The target was a YgiT-type zinc finger domain protein from Eubacteriales.

Target sequence: MCVYCGGSLEKATTDFVEKIDNYIIVIKNVPCEKCTQCGEEYFSDPVARKIEAILDGIQRISSEITVTVIDYPKAA

Starting nanobody binder, numbered sequentially along the chain: QLQLVESGGGLVQAGGSMRLSCAASGSIRYYLMGWHRQAPGKQRELVAAIYSGGTRYDDSVKGRFTISRDNTKNTVYLQMNSLKVEDTAVYYCARGDGGDYNWSYWGQGTQVTVSS

Computed backbone of the complex, before any changes:
């Protein structure tokens, strides 16, 4: 039973997205429990610990994204 | 093991305010955190919860209590305003396991007494 709304929880997966320093981290297909009424997604304690371990290890893994920065064009 | 230590409780007059703190010995950032209370002769009840997706409050405290957290200090707060005698209870901090009432870690509690 969902702690926020009392709805039923069902097993699901979700993509975890977090910005850390100059990285955007996406962990795909993370197990969660999703409320069928309000849609809130919860991680179990073991899953949350694994997420933390992955994020702590990011400093060792070179992951880069390309970001294009464009100034607003000057009017003629 | 994660340890949770509540502080800030005490005696307060009705209509007054009080702020509770819950210091955690480990990370709280990606976890469901909650404040519960247990009045004499009653069951422990959830008062407020905070997660990355937001906050929730029991109807009896909505508009008067505010849960917040400081992830860098691993600390959860409960600001209690417009206190009523029926708010008298032992207040417990807890960390959840999932999204239902599976609270895996509990503090020892702090007494809040509201006098008329």
């Amino acid at each position: 039973m969902c702690v926020y709304c009392g709805g039923s929880l069902e097993k699901a997966t979700t993509d975890f997205v977090e910005k850390i320093d100059n990285y955007i981290i996406v962990i795909k297909n993370v197990p969660c429990e999703k409320c069928t009424q309000c849609g809130e997604e919860y991680f179990s304690d073991p899953v949350a610990r694994k997420i933390e371990a992955i994020l702590d290890g990011i400093q060792r893994i070179s992951s880069e994204i390309t970001v294009t920065v464009i100034d607003y064009p000057k009017a003629a | 093991q994660l340890q949770l230590v509540e502080s800030g409780g005490g005696l307060v007059q009705a209509g007054g305010s009080m702020r509770l703190s819950c210091a955690a010995s480990g990370s709280i950032r990606y976890y469901l955190m909650g404040w519960h209370r247990q009045a004499p002769g009653k069951q422990r009840e959830l008062v407020a919860a905070i997660y990355s997706g937001g906050t929730r409050y029991d109807d009896s405290v909505k508009g008067r209590f505010t849960i917040s957290r400081d992830n860098t200090k691993n600390t959860v707060y409960l600001q209690m305003n417009s206190l009523k005698v029926e708010d008298t209870a032992v207040y417990y901090c807890a960390r959840g396991d999932g999204g239902d009432y599976n609270w895996s870690y509990w503090g020892q509690g702090t007494q809040v007494t509201v006098s008329s």

Every structure, gain and loss reported here was computed rather than measured.

Round 1. Change: p.Tyr31Asn/p.Gly98Tyr, in the binder's CDR1 and CDR3 loops. The starting design had no reliable placement on the target, so the old contacts were unknown. Predicted effect on the binder's hold: looser. The variant could not be placed reliably either, leaving it unclear whether removing one aromatic ring or adding another was responsible.

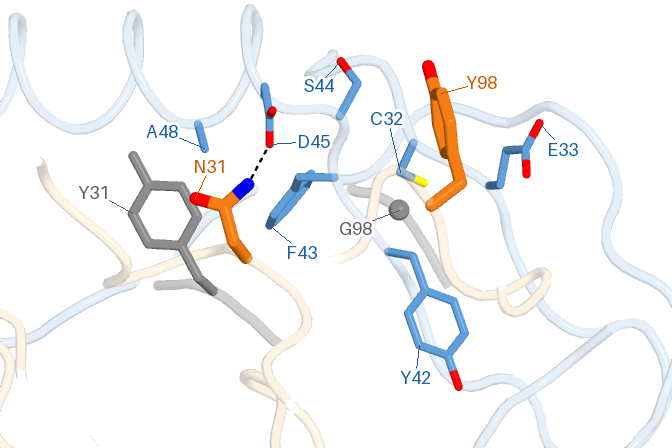
The changes p.Tyr31Asn/p.Gly98Tyr, with old side chains in gray, new ones in orange and target residues, including Tyr42, Phe43 and Asp45, in blue. Only one of the repeated predictions is pictured each time, with dashes for its possible hydrogen bonds; only those that persist from model to model count as bonds in the text.

Round 2 applied p.Arg56Val/p.Gly99Glu to the starting design, at CDR2 and CDR3 positions with unknown partners. In this binder, the pair was predicted to reduce binding. It removed a positive charge and added a negative one, but the pose remained too uncertain to explain the result.

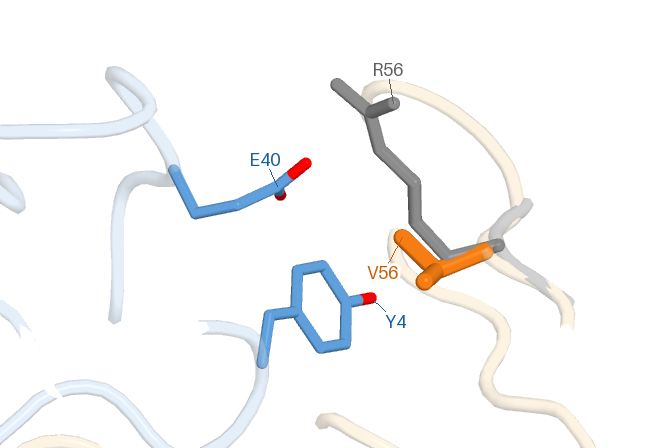
The change p.Arg56Val near target Tyr4 and Glu40, with the old binder laid onto the new pose.

Round 3 altered CDR3 with p.Arg95Tyr/p.Gly98Ile/p.Tyr105Ala, again with no known contacts for the old residues. Introducing these changes decreased the binder's predicted affinity for the target. No dependable interface emerged, so the lost charge, the stiffer backbone and the relocated tyrosine could not be judged separately.

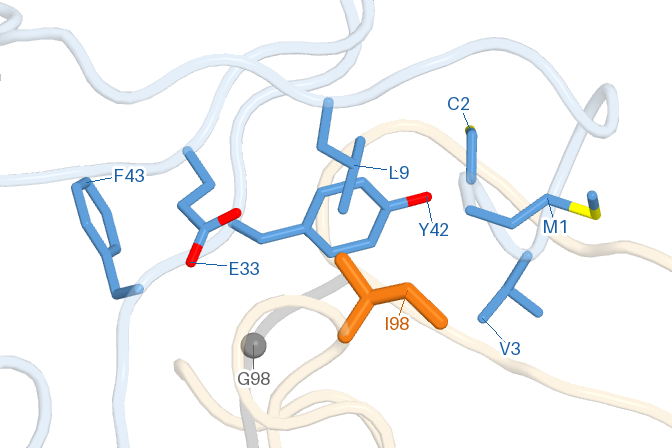
The change p.Gly98Ile with target Val3, Glu33, Tyr42 and Phe43.

Round 4 made one change in each loop, p.Leu32Ile/p.Gly54Ala/p.Asp100His, at residues whose partners were equally unresolved. Checked in silico, the set looked like a downgrade. The placement stayed uncertain and offered no reason, and the starting sequence remained the best design so far.

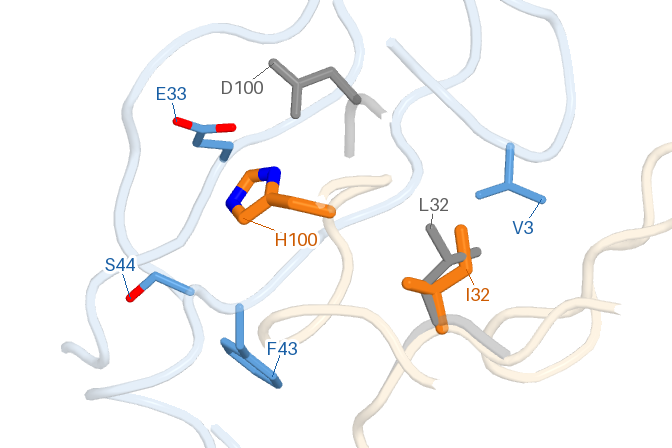
The changes p.Leu32Ile/p.Asp100His with target Val3, Glu33, Phe43 and Ser44, the old binder laid onto the new pose.

Round 5. Change: p.Leu32Val/p.Asp100Gly, shortening a CDR1 side chain and removing a CDR3 carboxylate, neither with known contacts. Predicted effect on the binder's hold: far tighter. The binder now took a credible pose, with Val32 resting against target Val3 and Tyr42, and Gly100 grazing target Met1 and Leu9. Valine may have fitted that hydrophobic patch better, and glycine may have freed the loop to settle, though neither was tested alone. Both changes were carried forward.

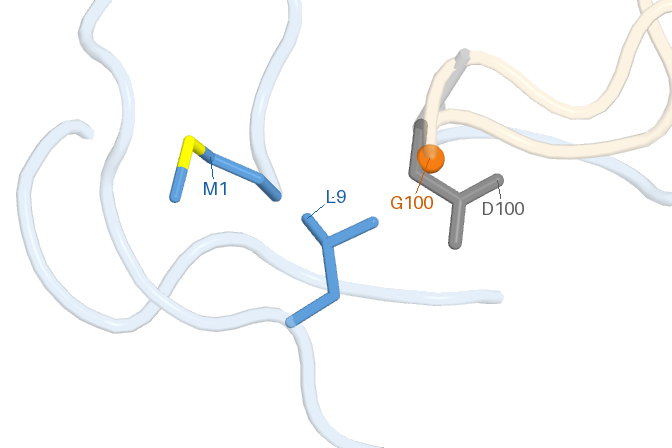
The change p.Asp100Gly beside target Met1 and Leu9.

Round 6 tried p.Gly54Leu/p.Asp97Asn on this new background. In CDR2, the Gly54 backbone had hydrogen-bonded to target Tyr4, and in CDR3, Asp97 had bonded to the backbone of target Asp45. In this binder, the pair reduced predicted binding. Leu54 lay against target Tyr4 and Glu40, while Asn97 kept the old bond and met target Ser44. Binder Gly99 gained a backbone bond to target Val3, but binder Tyr51 lost its backbone bond and packing with target Tyr4. Those losses may have outweighed the gains in this combination.

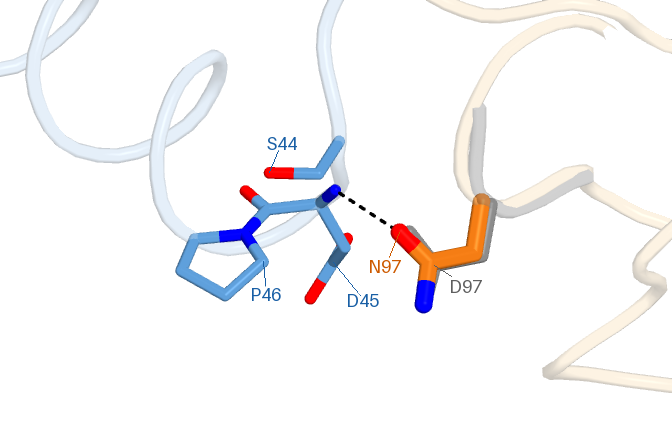
The change p.Asp97Asn with target Ser44, Asp45 and Pro46.

Round 7 was p.Tyr30Phe/p.Ser52Ala/p.Gly98Arg. In CDR1, Tyr30 had sat against target Phe16, Ile51 and Glu52. Binder Ser52 had only brushed target Tyr4 and Glu40, and binder Gly98 had made a backbone-to-backbone hydrogen bond with target Phe43. Introducing the three changes decreased computed affinity. Phe30 added contacts with target Phe43 and Leu55, and Ala52 stayed peripheral. Arg98 leaned on target Glu33 and Ser44 but lacked the backbone bond. Hydrogen bonds from binder Gly99 to target Glu33 and from binder Tyr105 to target Arg49 also disappeared, suggesting that the long arginine had disturbed a closely fitted CDR3.

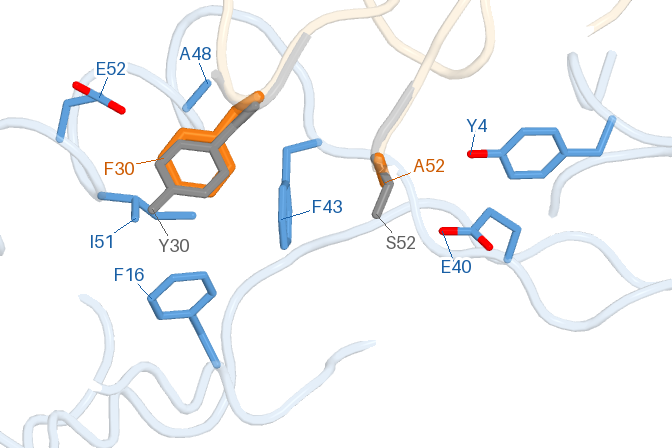
The changes p.Tyr30Phe/p.Ser52Ala with target Tyr4, Phe16, Glu40, Ile51 and Glu52.

Round 8 tested p.Thr55Asp/p.Asp97Asn. Thr55 in CDR2 had made glancing contact with target Tyr4, and binder Asp97 had held the backbone of target Asp45. Checked in silico, the pair looked like a major downgrade. The binder no longer had a dependable pose. A new carboxylate near the target's acidic strand might have been unfavorable, but no contacts were available to confirm it.

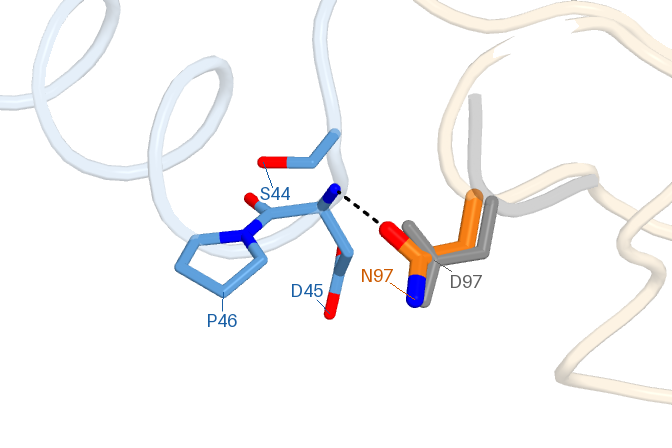
The change p.Asp97Asn alongside target Ser44, Asp45 and Pro46.

Round 9. Change: p.Ala49Ile/p.Asp97Asn. Ala49 in CDR2 had scarcely reached target Val3, while binder Asp97 had its bond to the target Asp45 backbone. Predicted effect on the binder's hold: far looser. The complex could not be modelled with confidence, and the old contacts did not explain so large a loss.

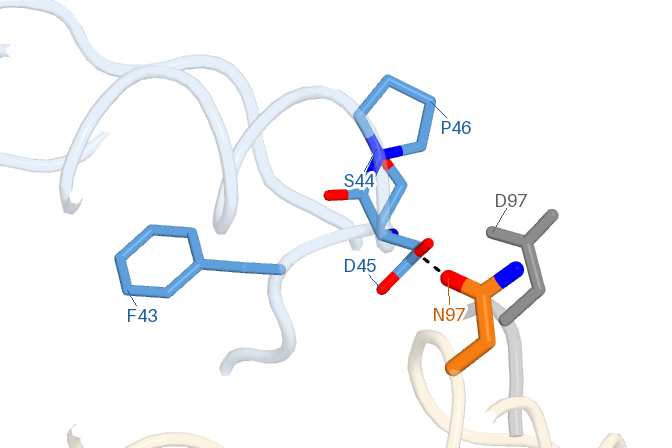
The change p.Asp97Asn with target Phe43 through Pro46.

Round 10 exchanged an acid and an amide within CDR3, as p.Asp97Asn/p.Asn102Asp. Asp97 had bonded to the target Asp45 backbone, whereas Asn102 had no consistent partner. In this binder, the exchange was expected to reduce binding. Asn97 retained the bond and lay against target Ser44 and Asp45, and Asp102 remained unengaged. Binder Tyr31 moved its hydrogen bond from target Asp45 to Glu52, and binder Gly99 gained a backbone bond to target Val3. These mixed shifts gave no clear cause.

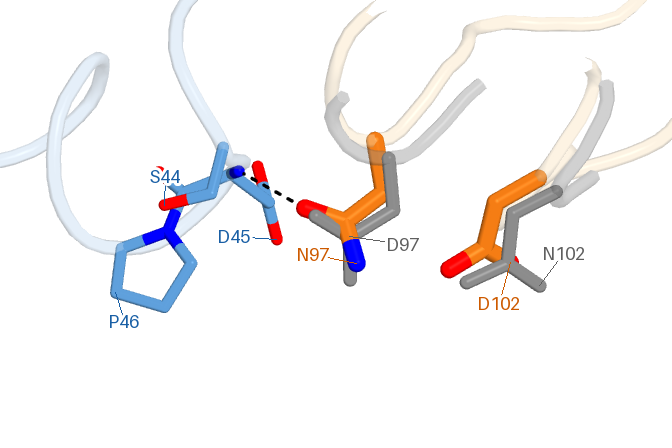
The changes p.Asp97Asn/p.Asn102Asp with target Ser44, Asp45 and Pro46.

Round 11 combined p.Ala49Ile/p.Gly54Leu in CDR2, still on the round 5 design. Ala49 had just reached target Val3, and the Gly54 backbone had bonded to target Tyr4. Introducing the pair increased predicted affinity, making this the best design so far. Ile49 now pressed against target Val3, and Leu54 against target Tyr4 and Glu40. Binder Gly99 gained a backbone bond to target Val3, although binder Tyr101 lost its bond to that residue and binder Tyr51 lost its contacts with target Tyr4. Fuller hydrophobic coverage of the target's N-terminal loop probably paid for the lost bonds. Each change had fared worse alongside p.Asp97Asn, so a losing pair had been a poor guide to its members.

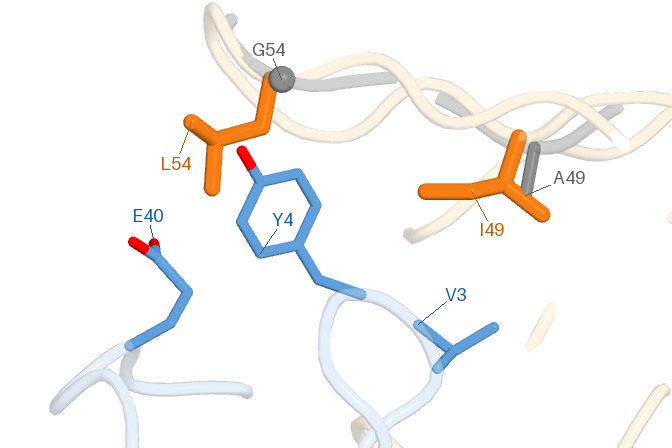
The changes p.Ala49Ile/p.Gly54Leu with target Val3, Tyr4 and Glu40.

Round 12 added p.Tyr30Arg/p.Val32Ala to that design's CDR1. Tyr30 had nestled among target Phe16, Ile51, Glu52 and Leu55, and Val32 against target Val3 and Tyr42. A check in silico pointed to a severe downgrade. No reliable pose remained. Putting a charge into one largely hydrophobic patch while trimming the side chain covering another plausibly weakened both.

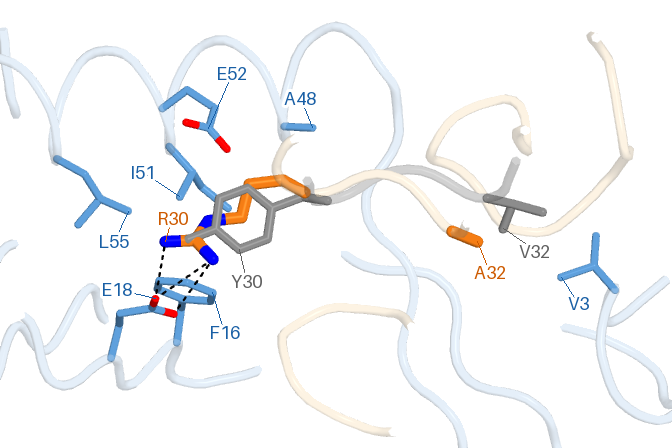
The changes p.Tyr30Arg/p.Val32Ala with target Val3, Phe16, Ile51, Glu52 and Leu55.

Round 13. Change: p.Leu54Ser/p.Gly96Ala/p.Gly100Tyr. Leu54 had covered target Tyr4 and Glu40. In CDR3, Gly96 had no lasting contact, and Gly100 had skimmed target Met1, Val3, Leu9 and Glu33. Predicted effect on the binder's hold: much looser. The new contacts could not be assigned. Serine offered less hydrophobic surface, and replacing two glycines may have crowded CDR3 or restricted its shape.

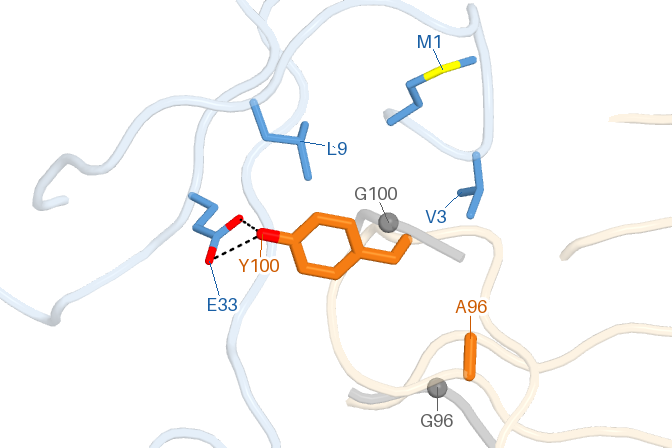
The changes p.Gly96Ala/p.Gly100Tyr with target Met1, Val3, Leu9 and Glu33.

Round 14 was p.Tyr30Met/p.Arg56Ser/p.Tyr101Ala. Tyr30 had occupied the patch around target Phe16 and Ile51. Arg56 had bonded to the target Val3 backbone and lain along target Tyr4, and Tyr101 in CDR3 had covered target Met1 and Val3. In this binder, the set sharply reduced modelled binding. The pose became uncertain, probably because large contacting side chains had been removed from all three loops at once.

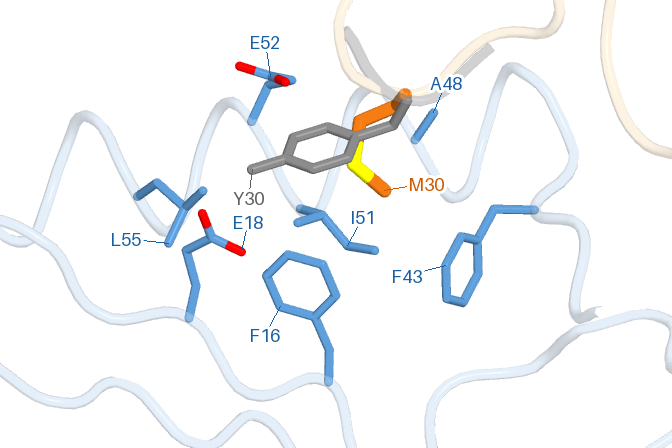
The change p.Tyr30Met with target Phe16, Ile51, Glu52 and Leu55.

Round 15 tried p.Ser27Lys/p.Tyr30Trp/p.Leu54Glu. Ser27 in CDR1 had hydrogen-bonded to target Glu52, Tyr30 had filled the adjoining patch, and Leu54 had rested on target Tyr4 and Glu40. Introducing these changes greatly decreased predicted affinity. With no trustworthy pose, the reasons were conjectural: lysine may have lost the short serine bond, tryptophan may have been too bulky, and binder Glu54 may have repelled target Glu40.

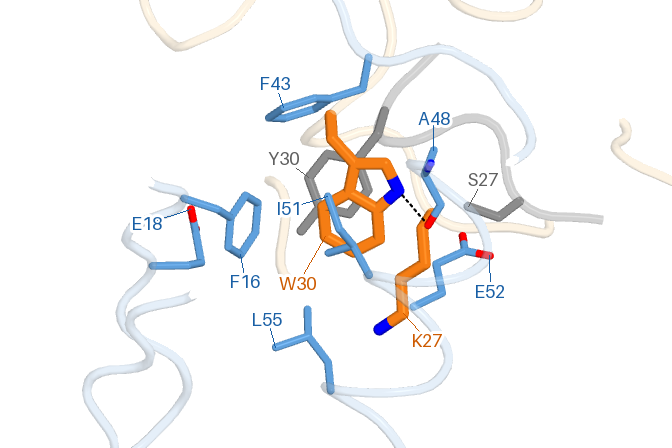
The changes p.Ser27Lys/p.Tyr30Trp with target Phe16, Glu18, Ile51 and Glu52.

Round 16 tested p.Tyr30Asp/p.Gly99Lys. Tyr30 had contacted target Phe16, Ile51, Glu52 and Leu55, and the Gly99 backbone had bonded to target Val3 and Glu33. Checked in silico, the pair looked like a steep downgrade. The binder could no longer be positioned reliably. Aspartate seemed poorly suited to a hydrophobic patch edged by glutamate, and lysine may not have fitted where glycine had approached so closely.

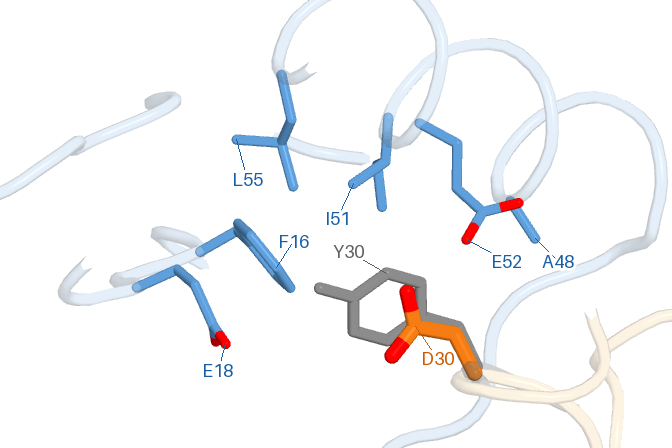
The change p.Tyr30Asp with target Phe16, Ile51, Glu52 and Leu55, the variant laid onto the earlier design's pose.

Round 17. Change: p.Tyr51Glu/p.Asp97Asn/p.Gly98Lys. Tyr51 in CDR2 had stretched along target Glu40, Glu41 and Tyr42, bonding to the Glu41 backbone. Binder Asp97 and Gly98 had bonded to the backbones of target Asp45 and Phe43, respectively. Predicted effect on the binder's hold: far looser. No convincing pose survived. Glutamate facing two target glutamates was a likely liability, and lysine may have disrupted the backbone pairing, as suspected for arginine in round 7.

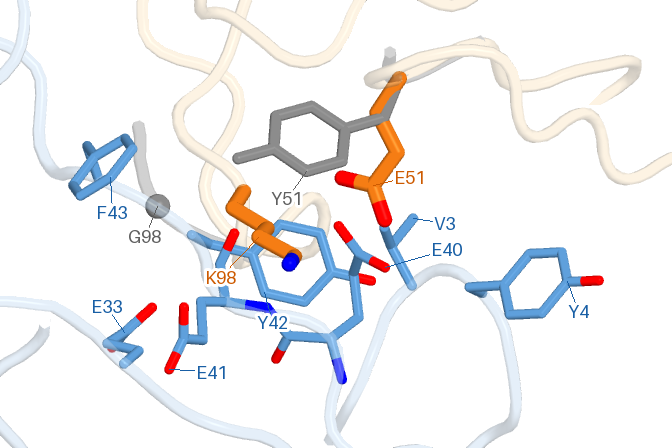
The changes p.Tyr51Glu/p.Gly98Lys with target Glu40 through Phe43, the variant laid onto the earlier design's pose.

Round 18 was p.Arg29Asn/p.Ile49Phe/p.Tyr101Asp. Arg29 in CDR1 had grazed target Glu52, Ile49 had met target Val3, and Tyr101 had covered target Met1 and Val3. In this binder, the changes reduced predicted binding. Asn29 stayed marginal and Phe49 reached both target Val3 and Tyr4, but Asp101 kept only faint contact with target Met1. Losing the tyrosine's hydrophobic cover was the likeliest cost, although it was not isolated.

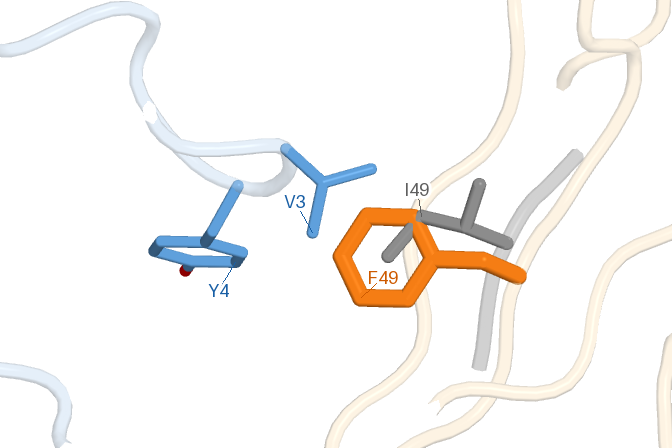
The change p.Ile49Phe beside target Val3 and Tyr4.

Round 19 applied p.Gly53Thr/p.Asp97Asn/p.Ser104Asp to the round 11 design. Gly53 in CDR2 and Ser104 in CDR3 had no regular partners, while Asp97 had touched target Asp45 and bonded to its backbone. Introducing the set increased predicted affinity, and it was kept. Thr53 remained unengaged, Asn97 preserved the old contacts, and Asp104 sat near the similarly charged target Asp45. These contacts did not explain the gain. Neutralizing binder position 97 might have eased repulsion, but Asp104 brought a negative charge back, and every earlier combination containing Asn97 had lost ground.

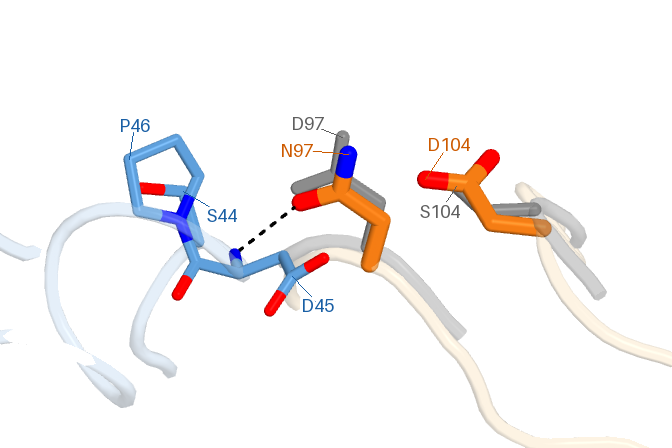
The changes p.Asp97Asn/p.Ser104Asp with target Ser44, Asp45 and Pro46.

The round 19 design was the best overall, carrying p.Leu32Val/p.Ala49Ile/p.Gly53Thr/p.Gly54Leu/p.Asp97Asn/p.Asp100Gly/p.Ser104Asp. It had a confidently modelled interface and was predicted to bind far better than the start.

Final sequence: QLQLVESGGGLVQAGGSMRLSCAASGSIRYYVMGWHRQAPGKQRELVAIIYSTLTRYDDSVKGRFTISRDNTKNTVYLQMNSLKVEDTAVYYCARGNGGGYNWDYWGQGTQVTVSS

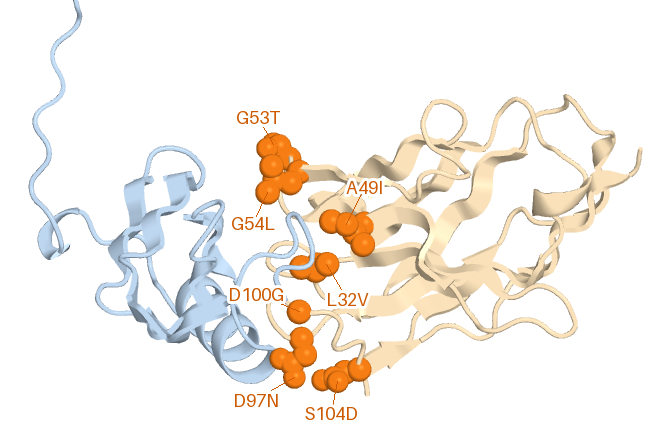
The whole final complex, with the target in pale blue, the binder in pale orange and side chains that differ from the start as orange spheres.

The predictions favored hydrophobic cover of two target regions. Around target Met1, Val3, Tyr4 and Tyr42, this came from the binder's compact Val32, larger aliphatic Ile49 and Leu54, and aromatic Tyr101, with Arg56 adding a hydrogen bond. On target Phe16, Ile51 and Leu55 it came from binder Tyr30, and every combination replacing that tyrosine fared worse. Binder Tyr51 supplied another ring along target Glu40 to Tyr42.

In CDR3, the models favored glycines at 98 to 100, the first two pairing with the target backbone. Polar binder residues lined the target helix: Ser27 bonded to target Glu52, Tyr105 to target Arg49, and Tyr31 and Asn97 to target Asp45, which also formed a salt bridge with binder Arg95.

The predictions disfavored combinations that put bulk on those glycines, charge at binder position 30, or acids at binder positions 51, 54, 55 and 101. Because every round changed several residues, these preferences were inferred from combinations, and no single substitution was shown to be decisive.